Client: Which surface of the target, the type III secretion chaperone SycN from Hyphomicrobiales, does this antibody Fv cover?

Consultant: It covers largely hydrophobic patches on helices near either end of the sequence, along with a strand and an adjoining loop that carries charged side chains. All structures and outcomes here are computed predictions, with no experimental check.

Client: Here is the target: MAFSDRASQTIGLFAGSLGLSATPAADGSFSFAFERSGLLTLTASEDGERCLASLAKRPVRLDERVERRVIELAGPDPSTRRFLSAGLDRGGSVVVAVSIDDDELDLPILEACLQQLISAQSAIG

And the starting Fv: VH: QVQLQQSGAELAKPGASVNLSCKASGYSLTLQAMHWVKQRPGQGLEWIGYILLFLNKISYNQQFKDKATLTADKSSSTAYMQLSRLTYEDSSVYYCARLRTSELSLIKGSAVWGTGTTVTVSS VL: DVLMTQIPLSLPVSLGDQASISCRSSQNLLDSNGNIYLEWYLQKPGQSPKLLIYKASNRASGVPDRFSGSGSGTDFTLKISRVEAEDLGVYYCFQSLQSTSTFGSGTKLEIK

Folding the sequences together gives this model.
């Protein structure tokens, strides 16, 4: 699966704003590892019409409170209208994600989604 | 290539204010914090604070809260520090730096320092 | 606030000596993910500081392997196995555990 040329160009601008060059993985995804905020991964949908932006971060302590907050946090965000997916991966990391339509994916939208993902991770702890 | 260009030397009188600037190139100020550091002649480094536009976050060393004001302009990729009510103790070199301290610091990121701006407070 | 105590303040050496610089923090610099928020910087005369070591023990790009960092928790050490003339200057430890940061007072590495 591959991003459109426009989406790849946007991801390149995002990487450039971090002082990096964007290099896709073998599956076409792009990853950005933040020391404190977690692993951001940008993945093209199978039909190529959407970008899934996911942020994975290990909680300070994985317990029932974290699990409850994950369940409570998932769902439509009233302020952004984007559905926030939330769950736990097999390694014990909390993963939050939003989907961005390919034709809407530009640098301001990607930054807004990243901000939403970071805020969601902070609420879960 | 990531670079930080600092404004030129400042000469000011006690009680005045000065504005220092730091222009970032090779990356955007939006996603990465800009730090400011003071160094008096022949003395050590003192961390002043940082500004991170992405999160509307400004963090100060408590000793500098009433001395320094940090701002930044995304469109010009420039960070600013205003020093107010200057005294002779404010005569120093002031560095801007992109350090590894912020929510969006990269695991493999490096530190980048400006060349410093000398402020001289003299009557 | 996190206090950083750096010892010694001055370290006179002969070229080729081993040098050891200590830094102690008032708080544990290890986070829950195993990251240690301790860095070492070198400032040569007339220059801006340059990062040598991050996360207590990782050498920054271009830093010779004669520099090594160690320690965890609150006690940290920078070692230079064979001091060269280009290593002279002031070394600073730096903590960035939370939203505020602190430099140590500095250690001047100089010729005897």
């Amino acid at each position: 699966m591959a991003f459109s040329d426009r989406a790849s160009q946007t991801i390149g601008l995002f990487a450039g704003s971090l002082g990096l060059s964007a290099t896709p993985a073998a599956d076409g995804s792009f990853s950005f590892a933040f020391e404190r905020s977690g692993l951001l991964t940008l993945t093209a949908s199978e039909d190529g019409e959407r970008c899934l932006a996911s942020l994975a971060k290990r909680p300070v302590r994985l317990d029932e409170r974290v699990e409850r907050r994950v369940i409570e946090l998932a769902g439509p965000d009233p302020s952004t209208r984007r559905f926030l997916s939330a769950g736990l991966d097999r390694g014990g990391s909390v993963v939050v994600a939003v989907s961005i339509d390919d034709d809407e994916l530009d640098l301001p939208i990607l930054e807004a989604c990243l901000q939403q993902l970071i805020s969601a991770q902070s609420a879960i702890g | 290539q990531v670079q930080l260009q600092q404004s030129g030397a400042e000469l000011a009188k006690p009680g005045a204010s000065v504005n220092l600037s730091c222009k970032a190139s090779g990356y955007s100020l939006t996603l990465q914090a800009m730090h400011w550091v003071k160094q008096r002649p022949g003395q050590g480094l003192e961390w002043i604070g940082y500004i991170l536009l992405f999160l509307n976050k400004i963090s100060y060393n408590q000793q500098f809260k009433d001395k320094a004001t940090l701002t930044a302009d995304k469109s010009s990729s420039t960070a600013y520090m205003q020093l107010s009510r200057l005294t002779y103790e404010d005569s120093s070199v002031y560095y801007c730096a992109r350090l590894r301290t912020s929510e969006l610091s990269l695991i493999k990121g490096s530190a980048v320092w400006g060349t410093g701006t000398t402020v001289t407070v003299s009557s | 606030d996190v206090l950083m105590t750096q010892i010694p303040l001055s370290l006179p050496v002969s070229l080729g000596d081993q040098a050891s610089i200590s830094c102690r923090s008032s708080q544990n610099l290890l986070d829950s993910n195993g990251n240690i928020y301790l860095e070492w910087y070198l400032q040569k005369p007339g220059q801006s500081p340059k990062l040598l070591i991050y996360k207590a023990s990782n050498r920054a790009s271009g830093v010779p392997d004669r520099f090594s960092g160690s320690g965890s928790g609150t006690d940290f050490t920078l070692k230079i196995s064979r001091v060269e003339a280009e290593d002279l200057g002031v070394y600073y430890c730096f903590q960035s555990l939370q939203s505020t940061s602190t430099f140590g007072s500095g250690t001047k590495l100089e010729i005897k």

Consultant: Binder residues take H: for the heavy chain and L: for the light, and unprefixed residues are the target's. Numbering is sequential along each chain. Each round is compared with the baseline, the best design so far.

Client: Is weaker binding predicted with H:p.Ser105Met, in CDR-H3?

Consultant: Yes, weaker binding is predicted. Methionine keeps serine's backbone-to-backbone hydrogen bond with Glu35, but nearby H:Ile107 loses its packing on Phe34. The longer side chain adds no contact and may unsettle the loop.

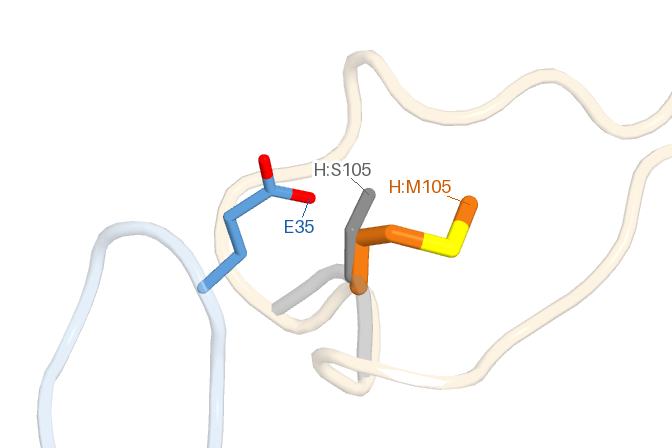
H:p.Ser105Met beside Glu35, with the old side chain gray, the new one orange and the target's residues blue. Throughout, dashed lines are the polar contacts of just the one model drawn; the text goes by what most predictions agree on, which may be fewer bonds.

Client: Would you keep or drop H:p.Gly26Ser, in CDR-H1?

Consultant: Drop it; predicted binding suffers. Glycine only grazes Gly16 and Gly19, and serine makes no lasting contact. H:Tyr27 gains packing on Gly16 and Ser17, and H:Gln32 bonds to the Leu18 backbone, but H:Ser28 loses its backbone bond and packing with Ser17. Glycine's flexibility may help position that neighbor.

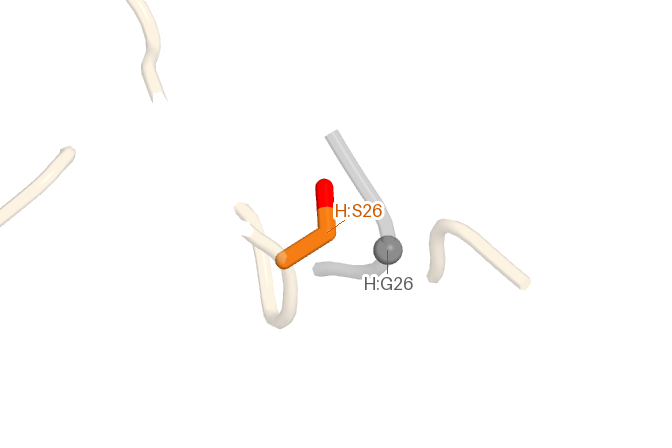
H:p.Gly26Ser, with no target residue near enough to be drawn.

Client: What is the expected outcome of H:p.Tyr27Gln, next along that loop?

Consultant: Predicted binding is likely impaired. Tyrosine merely brushes the stretch from Gly16 to Gly19, and glutamine is similarly peripheral. Contacts shift around Glu35 and Arg36, with some gains, but H:Ser28 stops packing on Ser17 and L:Ser96 loses its backbone bond to Arg36. The ring may matter mainly for supporting the loop's shape.

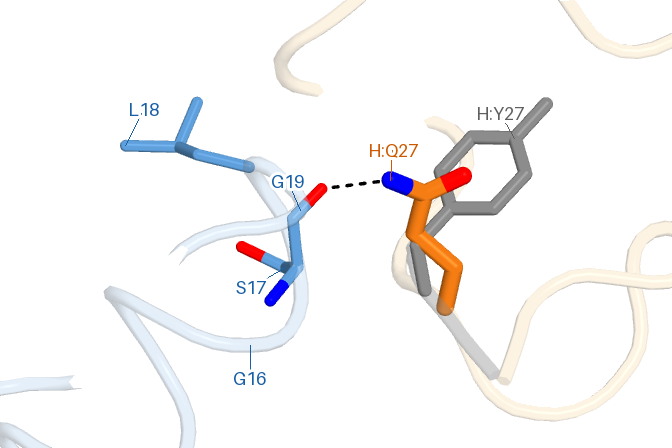
H:p.Tyr27Gln near Gly16, Ser17, Leu18 and Gly19, with the old binder laid onto the new pose.

Client: Briefly, what does H:p.Arg100Thr in CDR-H3 do to binding?

Consultant: It is predicted to impair it. Arginine forms a salt bridge with Glu35, which short, neutral threonine hardly reaches. L:Asn35 gains a bond to the Glu35 backbone, while H:Leu106 comes off Leu18. Losing the charge pair is the likeliest cost.

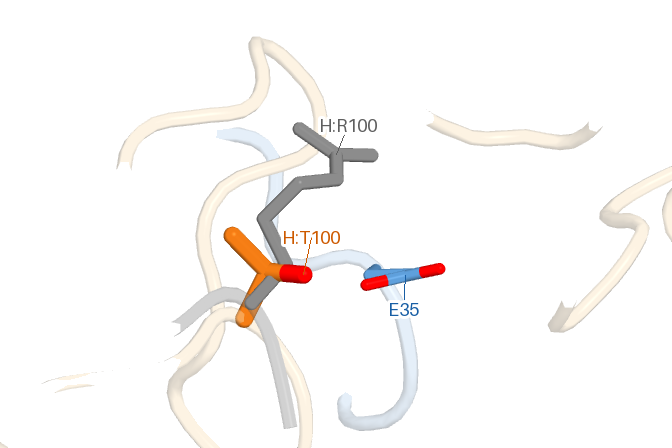
H:p.Arg100Thr and the target's Glu35.

Client: Is the Fv predicted to bind better with H:p.Ser28Tyr, in CDR-H1?

Consultant: No, it is predicted to bind far worse. Serine rests against Ser17 and shares a backbone hydrogen bond with it. With tyrosine, the complex cannot be placed reliably, so there are no new contacts to interpret. Perhaps such a close approach leaves no room for a ring.

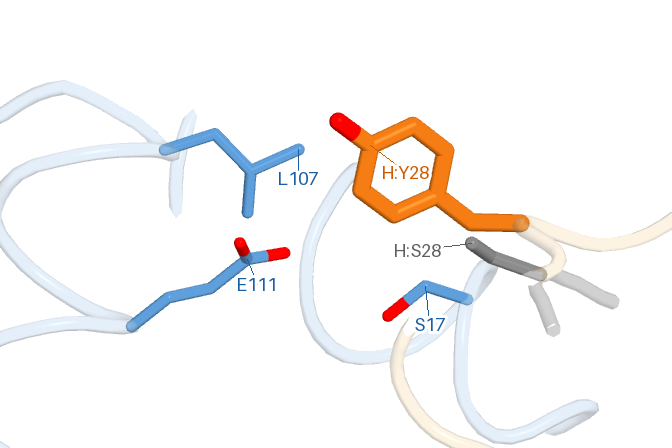
H:p.Ser28Tyr with the target's Ser17, Leu107 and Glu111.

Client: Is weaker binding expected from H:p.Leu104Ala, in CDR-H3?

Consultant: Yes, that is the prediction. Both leucine and alanine lie against Phe34, so the contacts alone don't explain it. A methyl group presumably buries less of this hydrophobic surface.

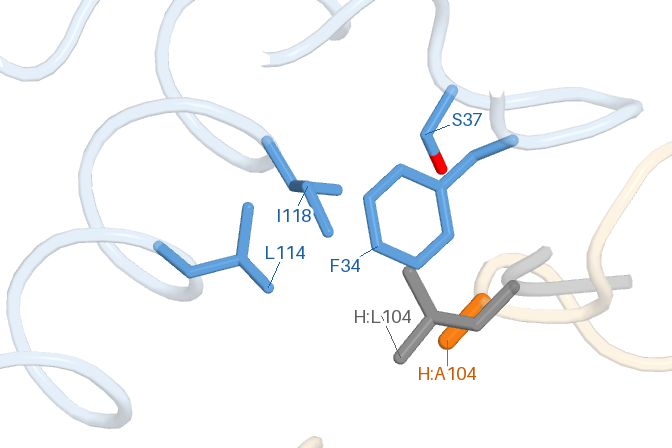
H:p.Leu104Ala with Phe34, Ser37, Leu114 and Ile118.

Client: Keep or drop H:p.Ile107Met, further along CDR-H3?

Consultant: Either way; predicted binding hardly shifts, so the baseline retains isoleucine. Methionine preserves the backbone bond with Ala33 and the packing on Ala33, Phe34 and Glu35. A hydrophobic side chain of similar size seems to do the same job.

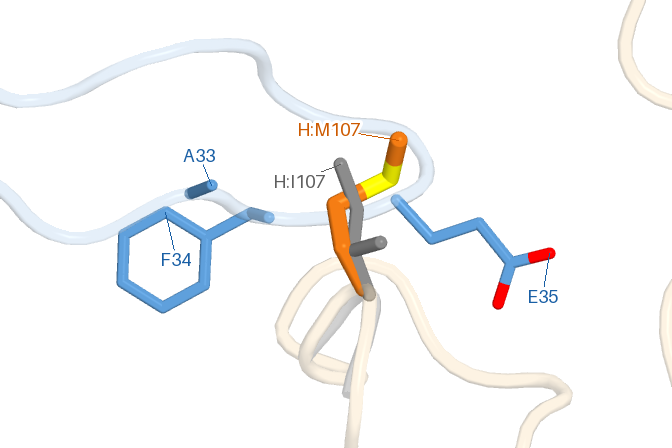
H:p.Ile107Met alongside Ala33, Phe34 and Glu35.

Client: What should I expect from H:p.Phe54Leu, in CDR-H2?

Consultant: Binding is predicted to improve, and this becomes the baseline. Like phenylalanine, leucine nestles against Glu111, Leu114 and Gln115, with its backbone bonding to Gln115. Its neighbor H:Leu55 now reaches Ile118, although H:Leu106 loses Leu18. A smaller side chain that is still hydrophobic may let the loop settle better against this helix.

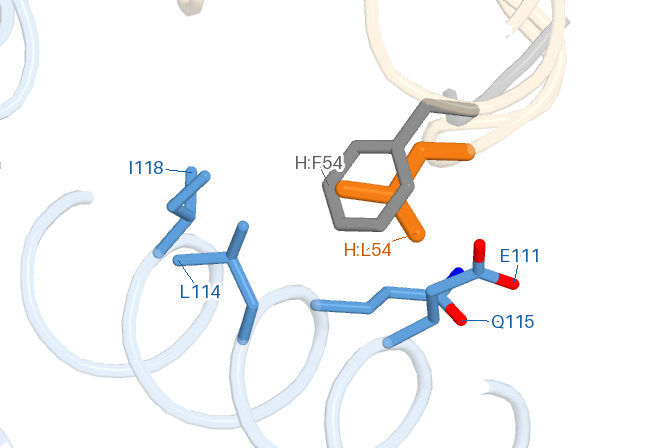
H:p.Phe54Leu with Glu111, Leu114, Gln115 and Ile118.

Client: In brief, how does H:p.Ile107Gln in CDR-H3 affect binding?

Consultant: It weakens predicted binding. Glutamine still touches Ala33 and Glu35, but loses the Phe34 packing and the backbone bond with Ala33. L:Asn35 gains contact with Glu35, while L:Ser96 loses a bond to Arg36. Since methionine is tolerated here, polarity seems a likelier problem than length.

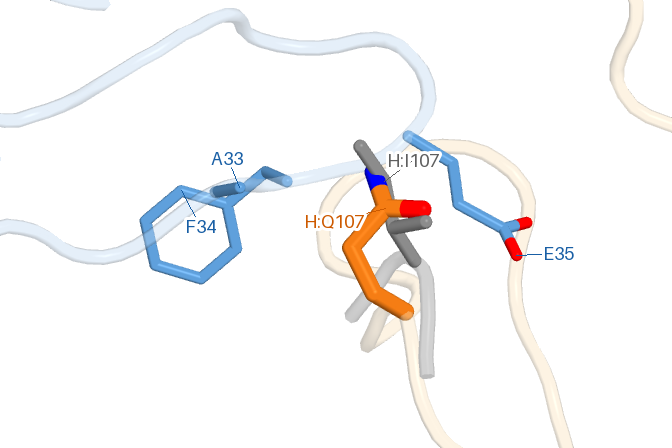
H:p.Ile107Gln beside Ala33, Phe34 and Glu35.

Client: Is predicted binding better with H:p.Leu106Met, in the same loop?

Consultant: No, it is modelled as worse. Methionine keeps leucine's contacts with Leu20 and Phe34 and also reaches Leu18, but H:Ile107 loses its backbone bond with Ala33. The extra reach may come at the price of the loop's alignment with the target strand.

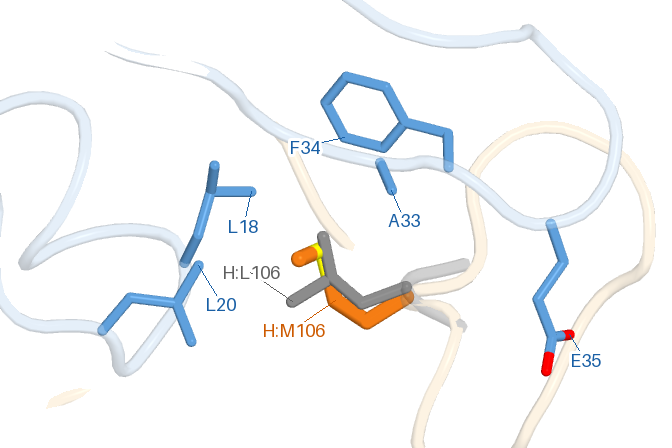
H:p.Leu106Met among Leu18, Leu20, Ala33, Phe34 and Glu35.

Client: Is the variant with H:p.Arg100Pro, in CDR-H3, predicted to bind less well than the baseline?

Consultant: Yes, weaker binding is expected. In this baseline, arginine pairs with Glu35 and bonds to Arg36 through its backbone, whereas proline holds no steady contact. H:Leu106 regains Leu18, but L:Ser96 loses a bond to Arg36. As with threonine, the missing positive charge is a plausible cause.

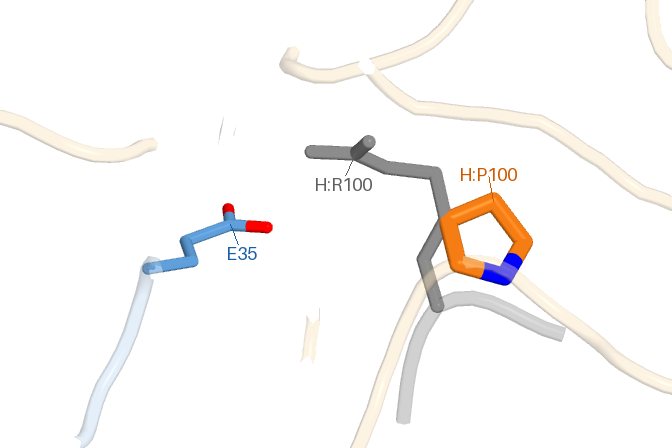
H:p.Arg100Pro and the target's Glu35.

Client: Would you keep H:p.Leu54Ser, in CDR-H2, or drop it?

Consultant: Drop it; predicted binding suffers badly. Leucine's packing on Glu111, Leu114 and Gln115 and its backbone bond give way to a glancing touch on Gln115. H:Leu31 gains Ser17, but H:Leu104 loses the contact it has with Ile118 in this baseline. The site appears to need hydrophobic bulk, which phenylalanine and leucine supply and serine lacks.

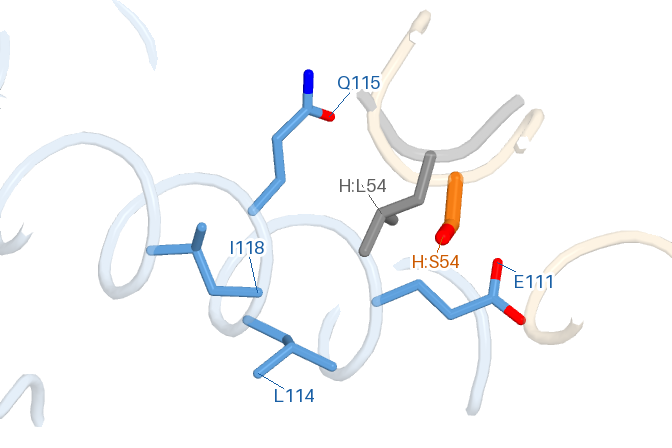
H:p.Leu54Ser with Glu111, Leu114, Gln115 and Ile118.

Client: Give me the expected outcome of L:p.Ser32Phe, in CDR-L1.

Consultant: Predicted binding is comparable, and the baseline stays. Serine here only skims Val60, while phenylalanine lies across Arg58, Pro59 and Val60. The added contact brings no evident gain, perhaps because this loop sits at the exposed rim of the interface.

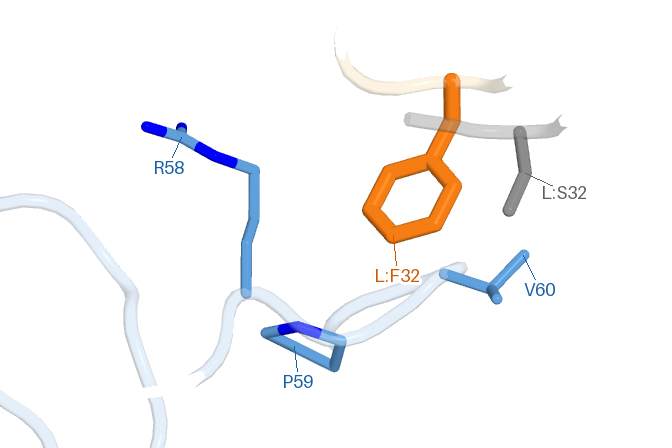
L:p.Ser32Phe with Arg58, Pro59 and Val60.

Client: What about L:p.Ser96Ile, in CDR-L3?

Consultant: Worse, as predicted binding goes. Serine hydrogen-bonds to Arg36 through its backbone and side chain. Isoleucine has no hydroxyl and makes no stable contact, and H:Ser102 also loses its backbone bond to Arg36. That arginine seems to favor small polar partners.

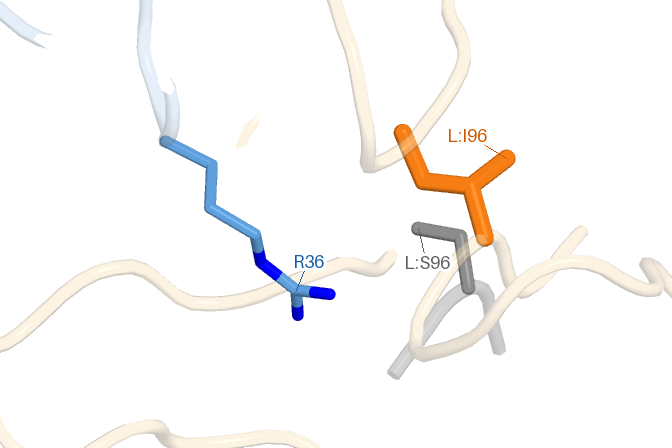
L:p.Ser96Ile and the target's Arg36.

Client: Is the Fv expected to bind better with H:p.Ile107Pro, in CDR-H3?

Consultant: No, far worse in the prediction. Of isoleucine's contacts, only the packing on Glu35 survives. Proline has no backbone NH to donate, which probably explains the lost bond with Ala33. The damage spreads: H:Leu104 leaves Ile118, H:Leu106 leaves Leu20, and L:Ser96 loses its backbone bond to Arg36. New contacts, including a salt bridge from L:Asp31 to Arg36, don't make up for it.

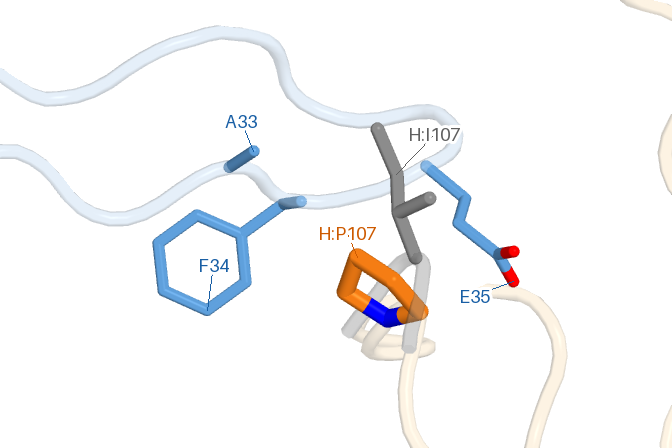
H:p.Ile107Pro beside Ala33, Phe34 and Glu35.

Client: Is weaker binding predicted with H:p.Thr101Ala, also in CDR-H3?

Consultant: No, better binding is predicted, and this becomes the baseline. Threonine and alanine each make only faint contact with Arg36, and nothing else changes, so the contacts don't explain the gain. Removing a branched side chain might ease the loop into its bound shape.

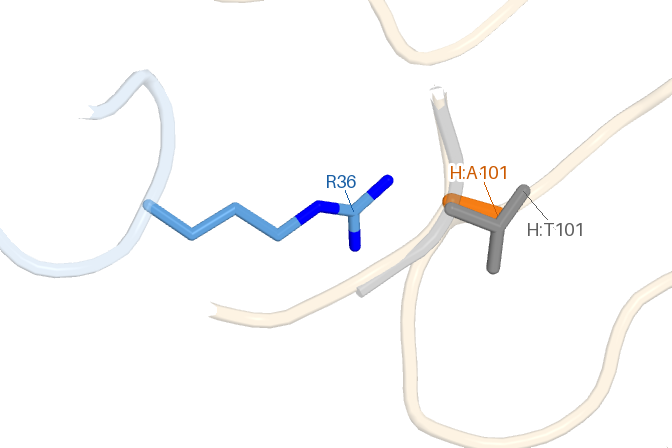
H:p.Thr101Ala near Arg36.

Client: Keep or drop H:p.Ser105Gly, in that same loop?

Consultant: Drop it; binding is expected to suffer. Glycine loses serine's backbone bond with Glu35 and only brushes Phe34. H:Leu104 instead pairs with the backbones of Glu35 and Arg36, and L:Leu97 bonds to Arg36. Meanwhile H:Leu106 loses Leu20, and H:Ile107 loses its Ala33 bond and Glu35 packing. The loop seems to slip out of register. With methionine also worse, serine may offer a useful balance of small size and backbone restraint.

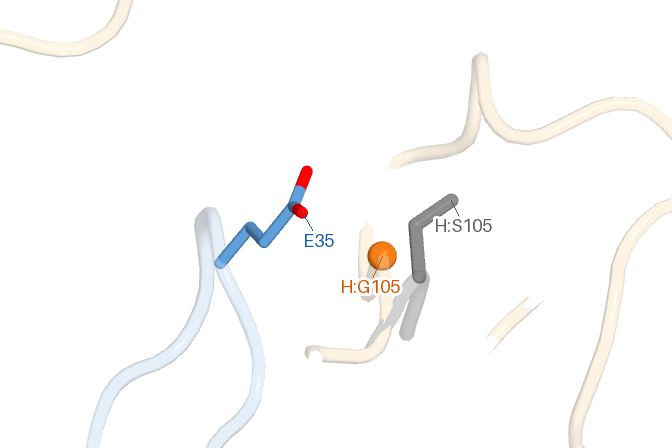
H:p.Ser105Gly and the target's Glu35.

Client: Which design comes out best overall?

Consultant: The one carrying H:p.Phe54Leu and H:p.Thr101Ala. It is predicted to bind far better than the start, with a confidently modelled interface.

Its sequence is: VH: QVQLQQSGAELAKPGASVNLSCKASGYSLTLQAMHWVKQRPGQGLEWIGYILLLLNKISYNQQFKDKATLTADKSSSTAYMQLSRLTYEDSSVYYCARLRASELSLIKGSAVWGTGTTVTVSS VL: DVLMTQIPLSLPVSLGDQASISCRSSQNLLDSNGNIYLEWYLQKPGQSPKLLIYKASNRASGVPDRFSGSGSGTDFTLKISRVEAEDLGVYYCFQSLQSTSTFGSGTKLEIK

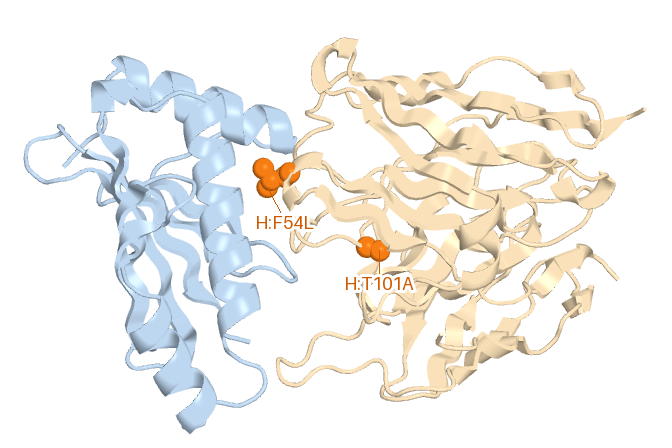
The whole final complex, with the target pale blue, the binder pale orange and the side chains that differ from the start as orange spheres.

Client: So what does this target want from a binder?

Consultant: The predictions favor a CDR-H3 aligned along the target's Ala33 to Ser37 stretch, with backbone bonds from H:Ser105 to Glu35 and from H:Ile107 to Ala33. They favor leucine at H:104 and H:106 to cover Phe34, Ile118 and Leu20, isoleucine or methionine at H:107, and alanine over threonine at H:101.

The charged loop is best met by H:Arg100 opposite Glu35 and the small, polar L:Ser96 at Arg36. On the helices, the predictions favor a medium-sized hydrophobic residue at H:54 against Glu111, Leu114 and Gln115, and a small H:Ser28 against Ser17, with H:Gly26 and H:Tyr27 left in place. H:Leu31 on Phe14 and Leu18 and the salt bridge from H:Lys74 to Glu111 also appear at both start and finish, though no round edits them.

The predictions disfavor above all a bulky ring at H:28, a small polar residue at H:54 and proline at H:107. They also weigh against removing the charge at H:100, putting glutamine at H:107, or replacing H:Ser105 with glycine or methionine. Extra contact alone is a poor guide: it brings no predicted gain at L:32, and at H:106 it comes with a lost backbone bond next door and weaker predicted binding.